Target, a bacterial sortase: MILYHGSNVEVRRPKLLKKQRQLDFGAGFYTTSDLNQAVRWAKRTSWRLGEPNSVVSVYELRDDQILDLRTLRFKIPDQGWLRFIVANRKGLPILDSWDLIIGPVANDLTASVIDLFLDGMYDEDEAIRRLLPQKLKDQITFKTNTAIQLLEWKEAILCE

Starting binder, a nanobody (VHH): EVQLLESGGGEVQPGGSLRLSCAASGFDFSFSHMSWYRQAPGKQREWVSVINFVLQTEYAESVKGRFTISRDNAKNTLYLQMSSLRAEDTAVYYCAKIGGGRREDIDYWGQGTLVTVKP

The site combines a helical face of the target, including Gly80, Arg83, Val86 and Ala87, with the strand residue Phe74 and a loop running from Leu92 to Trp98. In the starting design, CDR1 and CDR2 of the binder meet the helical face, while all three CDRs gather around target Leu95 and CDR3 reaches its neighbor Asp96. Residues are numbered sequentially along each chain, not by an antibody scheme. All structures and binding outcomes described here are computational predictions, not measurements.

## Design 1: F31W

F31W, in CDR1, is expected to enhance affinity greatly. Like the phenylalanine it replaces, Trp31 rests against target Arg83, Val86 and Leu92, and its larger ring probably covers this patch more fully. CDR2 also adjusts: binder Val54 gains contact with target Arg83 and Phe84, while binder Phe53 leaves Arg83. The mutation is carried forward.

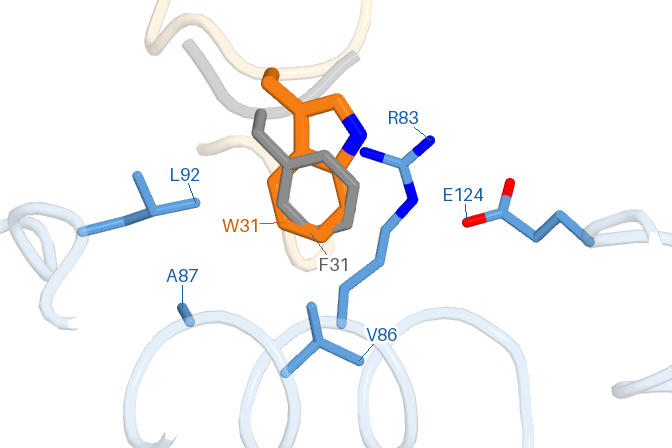
F31W beside target Arg83, Val86 and Leu92, with the old side chain in gray, the new one in orange and target residues in blue. Here and below, any dashes link polar atoms that lie close in one sampled model; a bond that most other predictions lack is treated as absent in the text.

## Design 2: V50I+L55T

The calculation strongly disfavors V50I+L55T relative to the best design so far. Binder Val50 and Leu55, both in CDR2, only graze target Leu95 and Gln79 respectively, yet the variant cannot be placed reliably on the target. Such light contacts do not explain so large an effect, and both mutations are discarded.

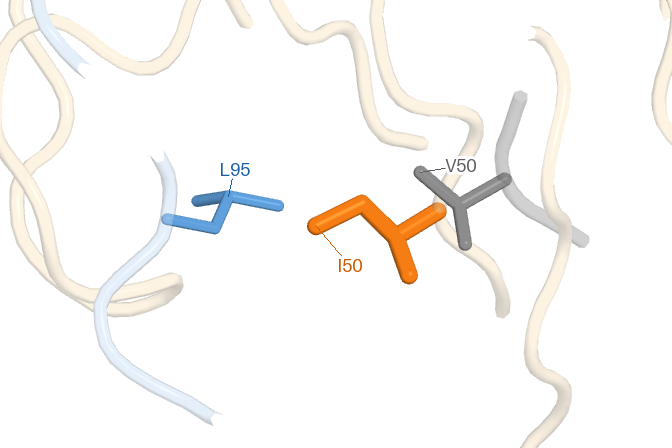
V50I shown with target Leu95.

## Design 3: G101R

G101R gives a far poorer predicted binder. Gly101, in CDR3, forms a main-chain hydrogen bond with the backbone of target Asp96, and with arginine there the model finds no dependable binding mode. A long, charged side chain may be hard to accommodate where the two backbones approach so closely. Gly101 stays.

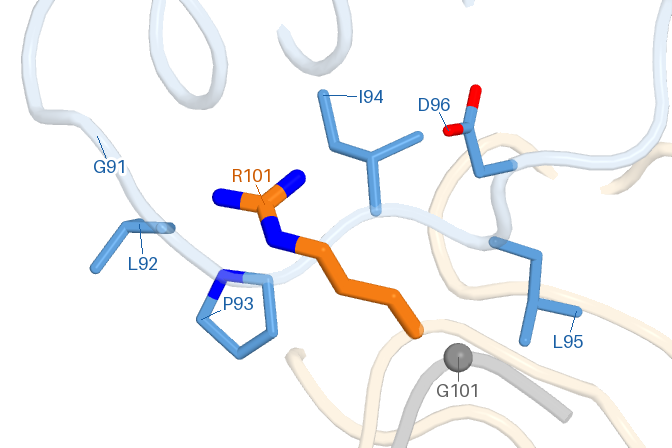
G101R alongside the target loop from Gly91 to Asp96.

## Design 4: S30A+G101D

S30A+G101D is expected to reduce affinity sharply and is not kept. Binder Ser30 and Gly101 make backbone hydrogen bonds to target Arg83 and Asp96 respectively, but the variant's position is too uncertain to follow either bond. A carboxylate near Asp96 could be repelled, although its effect cannot be separated from that of S30A.

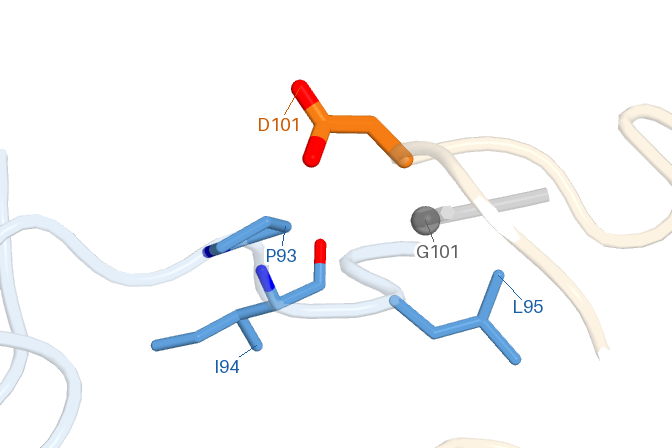
G101D with target Pro93, Ile94 and Leu95.

## Design 5: S30D

S30D leaves predicted affinity about the same. In CDR1, Asp30 preserves the backbone hydrogen bond to target Arg83 and adds a salt bridge to it. The cost of drawing two charged groups out of water may offset their attraction. The best design so far still carries F31W alone.

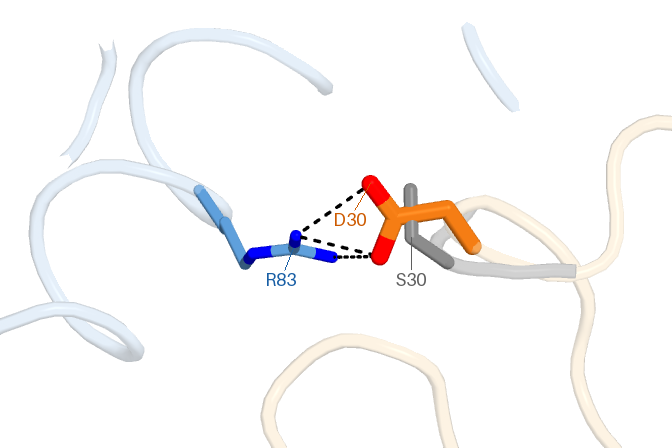
S30D next to target Arg83.

## Design 6: R103N

R103N, in CDR3, is heavily disfavored by the calculation. Binder Arg103 forms a salt bridge with target Asp96, despite lying near the like charge of target Arg70, and the asparagine variant yields no trustworthy complex. Removing the positive charge plausibly leaves Asp96 uncompensated beside the binder's acidic Glu58. Arg103 is retained.

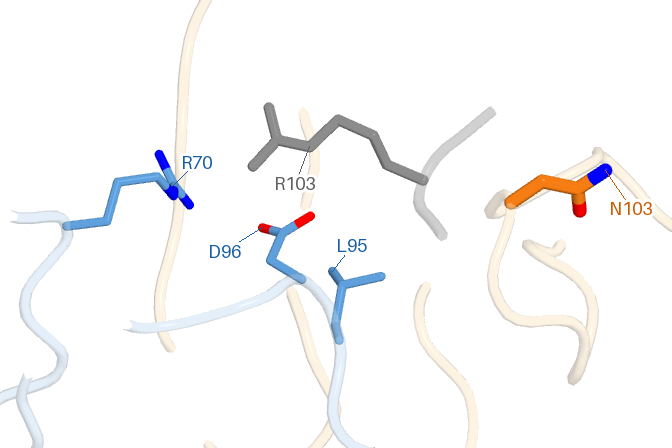
R103N laid onto the earlier design's pose, with target Arg70, Leu95 and Asp96.

## Design 7: H33N+R103Y

With H33N+R103Y, the nanobody is a much poorer predicted binder. Its CDR1 residue His33 lies against target Leu95 and hydrogen-bonds to the backbone of Pro93 and Leu95, while its Arg103 pairs with target Asp96. The variant has no reliable docked structure, perhaps because two attachments to the same loop change at once. Neither mutation is adopted.

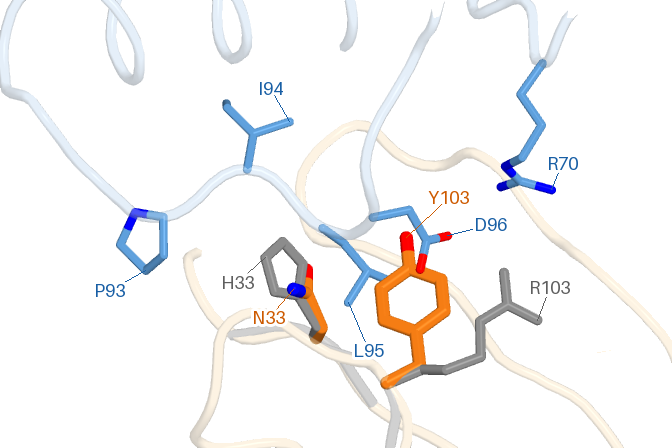
R103Y and H33N laid onto the earlier design's pose, with target Arg70 and Pro93 to Asp96.

## Design 8: F53L

The calculation favors F53L. In CDR2, Leu53 keeps the contact with target Ala87 and adds a backbone hydrogen bond to Arg83. Binder Ser30 gains a further hydrogen bond to that arginine, and binder Leu55 and Arg103 settle against target Gln79 and Leu95 respectively. The smaller hydrophobic side chain may let the loop seat more closely. The best design so far becomes F31W+F53L.

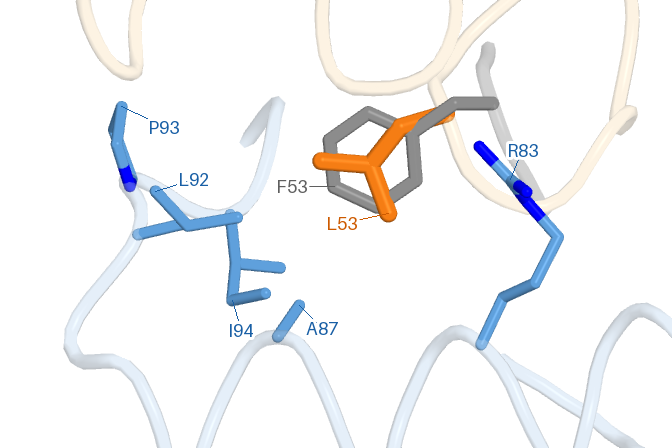
F53L among target Arg83, Ala87, Leu92, Pro93 and Ile94.

## Design 9: H33N+Q56I

H33N+Q56I is expected to reduce affinity. Binder Asn33 still touches target Leu95 and bonds to the Pro93 backbone, but lacks histidine's hydrogen bond to Leu95. Binder Ile56 meets target Trp98, whereas glutamine only brushed the strand.

Although binder Leu55 gains target Arg83, CDR2 loses contacts with target Gly80 and Ala87, and binder Gly101 loses its bond to Asp96. Weaker hydrogen bonding along the target loop may outweigh the new packing, and the pair is dropped.

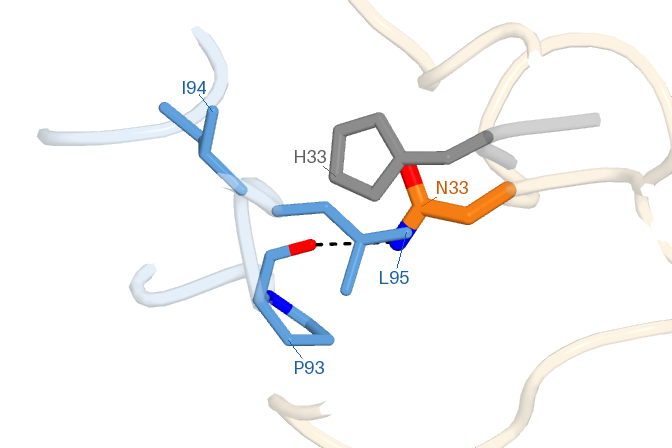
H33N beside target Pro93, Ile94 and Leu95.

## Design 10: L53R

L53R produces a poorer predicted binder. Binder Arg53 keeps the backbone hydrogen bond to target Arg83 but lies against Leu92 instead of Ala87. Its CDR2 neighbors gain contacts with target Ile94 and Arg83 and lose Gly80, while binder His33 and Gly101 lose their bonds to the backbone of target Leu95 and Asp96. The long, charged side chain appears to shift the binder, so Leu53 stays.

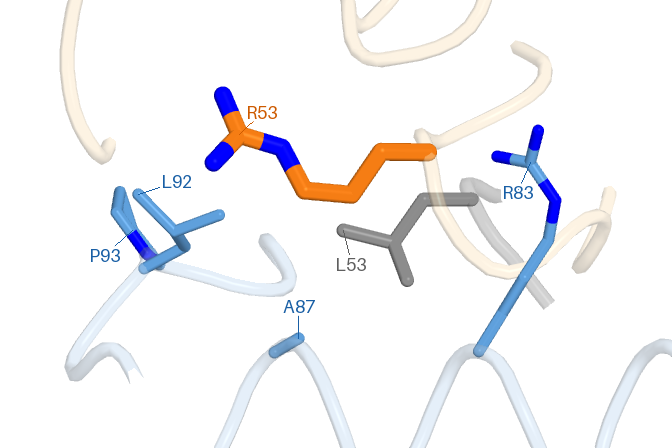
L53R with target Arg83, Ala87, Leu92 and Pro93.

## Design 11: I98T+G101A

A large loss of affinity is predicted for I98T+G101A, both in CDR3. Thr98 scarcely reaches target Leu95, against which isoleucine packed, and Ala101 lacks the main-chain bond to target Asp96. Binder Arg103 also loses its Leu95 contact and its salt bridge. New contacts from binder His33 and Val50 to target Ile94 and Leu95 apparently cannot make up for a loosened CDR3. The loss cannot be assigned to one mutation, and neither is kept.

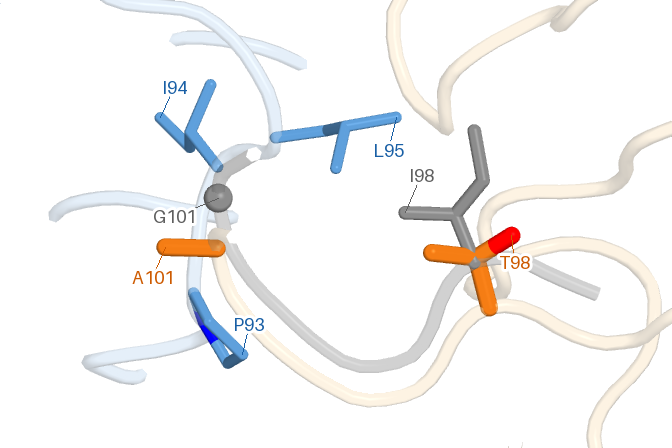
G101A and I98T near target Pro93, Ile94 and Leu95.

## Design 12: V54I

The calculation is essentially indifferent to V54I. In CDR2, Ile54 keeps valine's contacts with target Phe74, Arg83 and Phe84, and exchanges Gly80 for Leu72. The extra carbon seems to redistribute the packing without improving it, and the best design so far is unchanged.

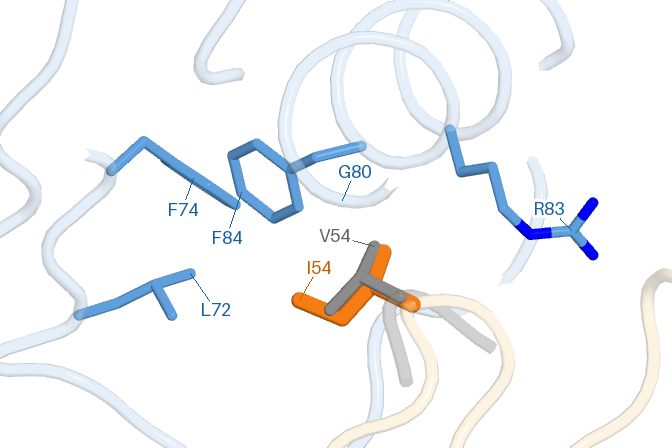
V54I among target Leu72, Phe74, Gly80, Arg83 and Phe84.

## Design 13: N52S+G101T

N52S+G101T is expected to enhance affinity. Binder Ser52 touches target Leu95 as asparagine did, while binder Thr101 keeps the main-chain bond to target Asp96 and adds packing against Pro93 and Ile94. Binder Gln56 gains target Trp98, although binder Leu53 and Arg103 lose Ala87 and Leu95 respectively.

Position 101 therefore need not be glycine. A compact, neutral, branched side chain may fit along the target loop, though the benefit cannot be divided between the mutations. Both are carried forward.

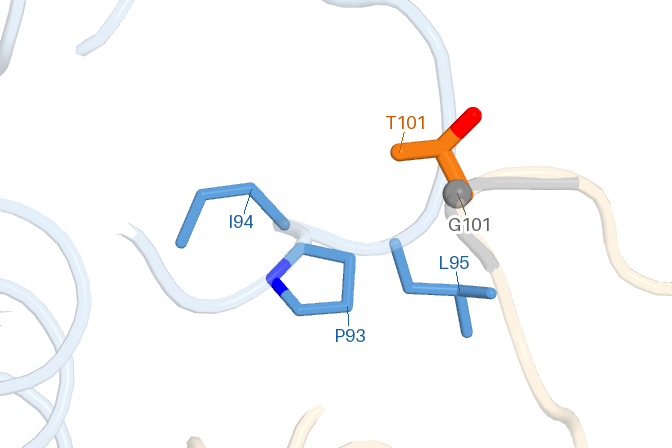
G101T with target Pro93, Ile94 and Leu95.

## Design 14: V54F+R102N

V54F+R102N makes a better predicted binder. Binder Phe54 keeps target Arg83 and Phe84 and trades Phe74 and Gly80 for Leu72 and Ile94, so that one ring spans strand, helix and loop. Nearby, binder Leu53 gains packing against target Arg83 and Ala87, and binder Leu55 against Gly80.

Position 102 in CDR3 only skims target Leu95 with either side chain. The contact changes center on CDR2, but removal of the charge at 102 may also matter. Both mutations join the best design so far.

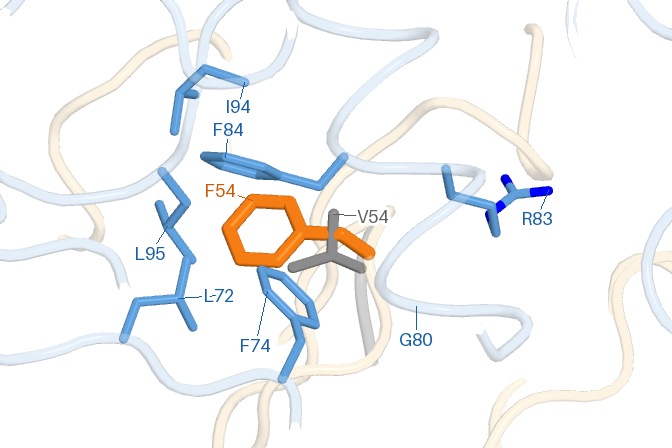
V54F among target Leu72, Phe74, Arg83, Phe84 and Ile94.

## Design 15: S30W+W31Y

S30W+W31Y is disfavored by the calculation. Binder Trp30 lies against target Arg83 and Glu124 but gives up serine's hydrogen bonds to Arg83. Binder Tyr31 retains target Val86 and Leu92 and adds Lys90, while losing Arg83 and Phe117, both of which Trp31 reaches at this stage. Binder Leu55 also leaves target Gly80. Moving the bulk along CDR1 seems to weaken its hold on the helical face, and the pair is set aside.

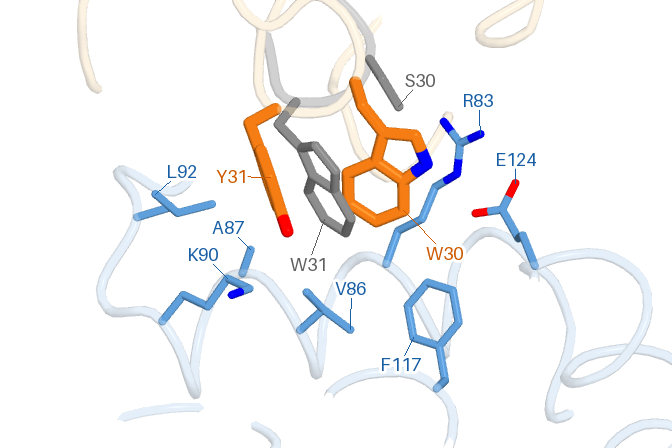
W31Y and S30W with target Arg83, Val86, Lys90, Leu92, Phe117 and Glu124.

## Design 16: E58R+R103Q

Predicted affinity hardly changes with E58R+R103Q. Beforehand, binder Glu58 pairs with target Arg70 and binder Arg103 with target Asp96, each also lying near a like charge. In the variant, Arg58 takes over the Asp96 salt bridge and Gln103 only grazes target Leu95. Binder Val50 gains contact with Leu95, while binder Leu55 loses Gly80.

Set against R103N, this suggests that Asp96 needs a positive partner, which either CDR2 or CDR3 can supply. The mutations are not carried forward.

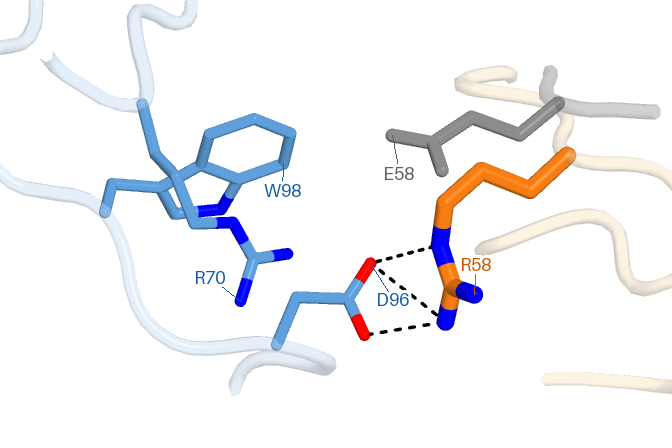
E58R near target Arg70, Asp96 and Trp98.

## Design 17: S30G

S30G is neither favored nor disfavored by the calculation. Binder Gly30 loses the side-chain hydrogen bond to target Arg83 but keeps the backbone one. As with S30D, the result implies that the serine hydroxyl contributes little. Ser30 remains in place.

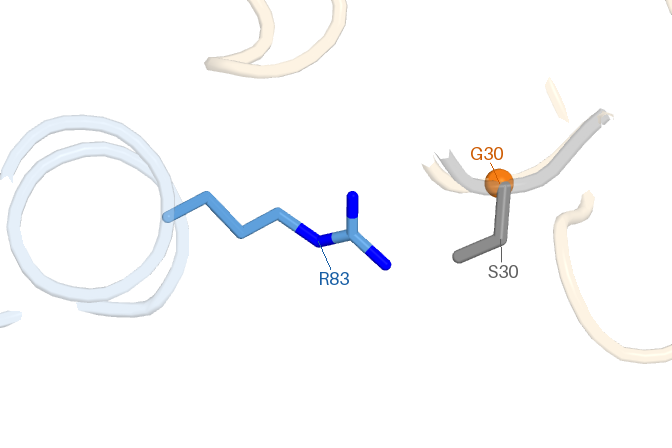
S30G beside target Arg83.

## Design 18: S30Y+R103F

S30Y+R103F is expected to reduce affinity. Binder Tyr30 keeps the backbone bond to target Arg83, and both packs against and hydrogen-bonds to Arg83 and Glu124. Binder Phe103 rests on target Leu95 and Asp96 but cannot form a salt bridge.

Elsewhere, binder Trp31 gains target Lys90, binder Leu55 loses Gly80, and binder Arg71 approaches the like charge of target Arg83. An unpaired Asp96 is a plausible cause, though this design does not isolate it. Neither mutation is kept.

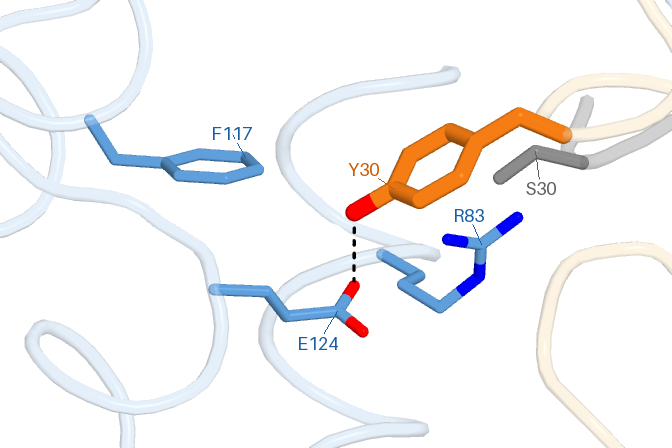
S30Y with target Arg83, Phe117 and Glu124.

## The final design and the preferences of the site

The best design overall is Design 14, which carries F31W+N52S+F53L+V54F+G101T+R102N. It is a far better predicted binder than the starting nanobody, and its interface is modelled with confidence.

Final sequence: EVQLLESGGGEVQPGGSLRLSCAASGFDFSWSHMSWYRQAPGKQREWVSVISLFLQTEYAESVKGRFTISRDNAKNTLYLQMSSLRAEDTAVYYCAKIGGTNREDIDYWGQGTLVTVKP

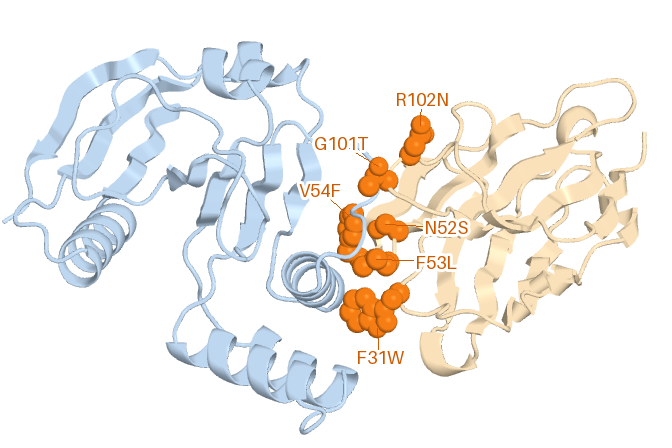
The final complex, with the target in pale blue, the binder in pale orange and side chains that differ from the start as orange spheres.

On the helical face around target Arg83, the predictions favor hydrophobic side chains of the appropriate size. These are tryptophan at binder position 31, leucine rather than phenylalanine or arginine at 53, and phenylalanine at 54, the last tested only together with Asn102. Binder Leu55 and Gln56 extend the contact toward target Gln79 and Trp98. At binder position 30, serine, aspartate and glycine all preserve the backbone bond to Arg83 and fare alike, whereas aromatic residues appear only in disfavored pairs.

Along the target loop, the predictions favor backbone hydrogen bonds supported by close packing. Binder His33 bonds to the main chain of target Pro93 and Leu95, binder Ser52 and Ile98 lie against Leu95, and binder Thr101, introduced together with Ser52, adds packing while keeping the bond to target Asp96. That aspartate is best matched by an arginine, at binder position 103 or apparently at 58.

The calculations argue against charged residues at binder position 101, against leaving target Asp96 without a positive partner, and against the V50I+L55T pair, for reasons the contacts do not reveal. More generally, they disfavor new side-chain contacts that come at the expense of the hydrogen bonds to the target loop.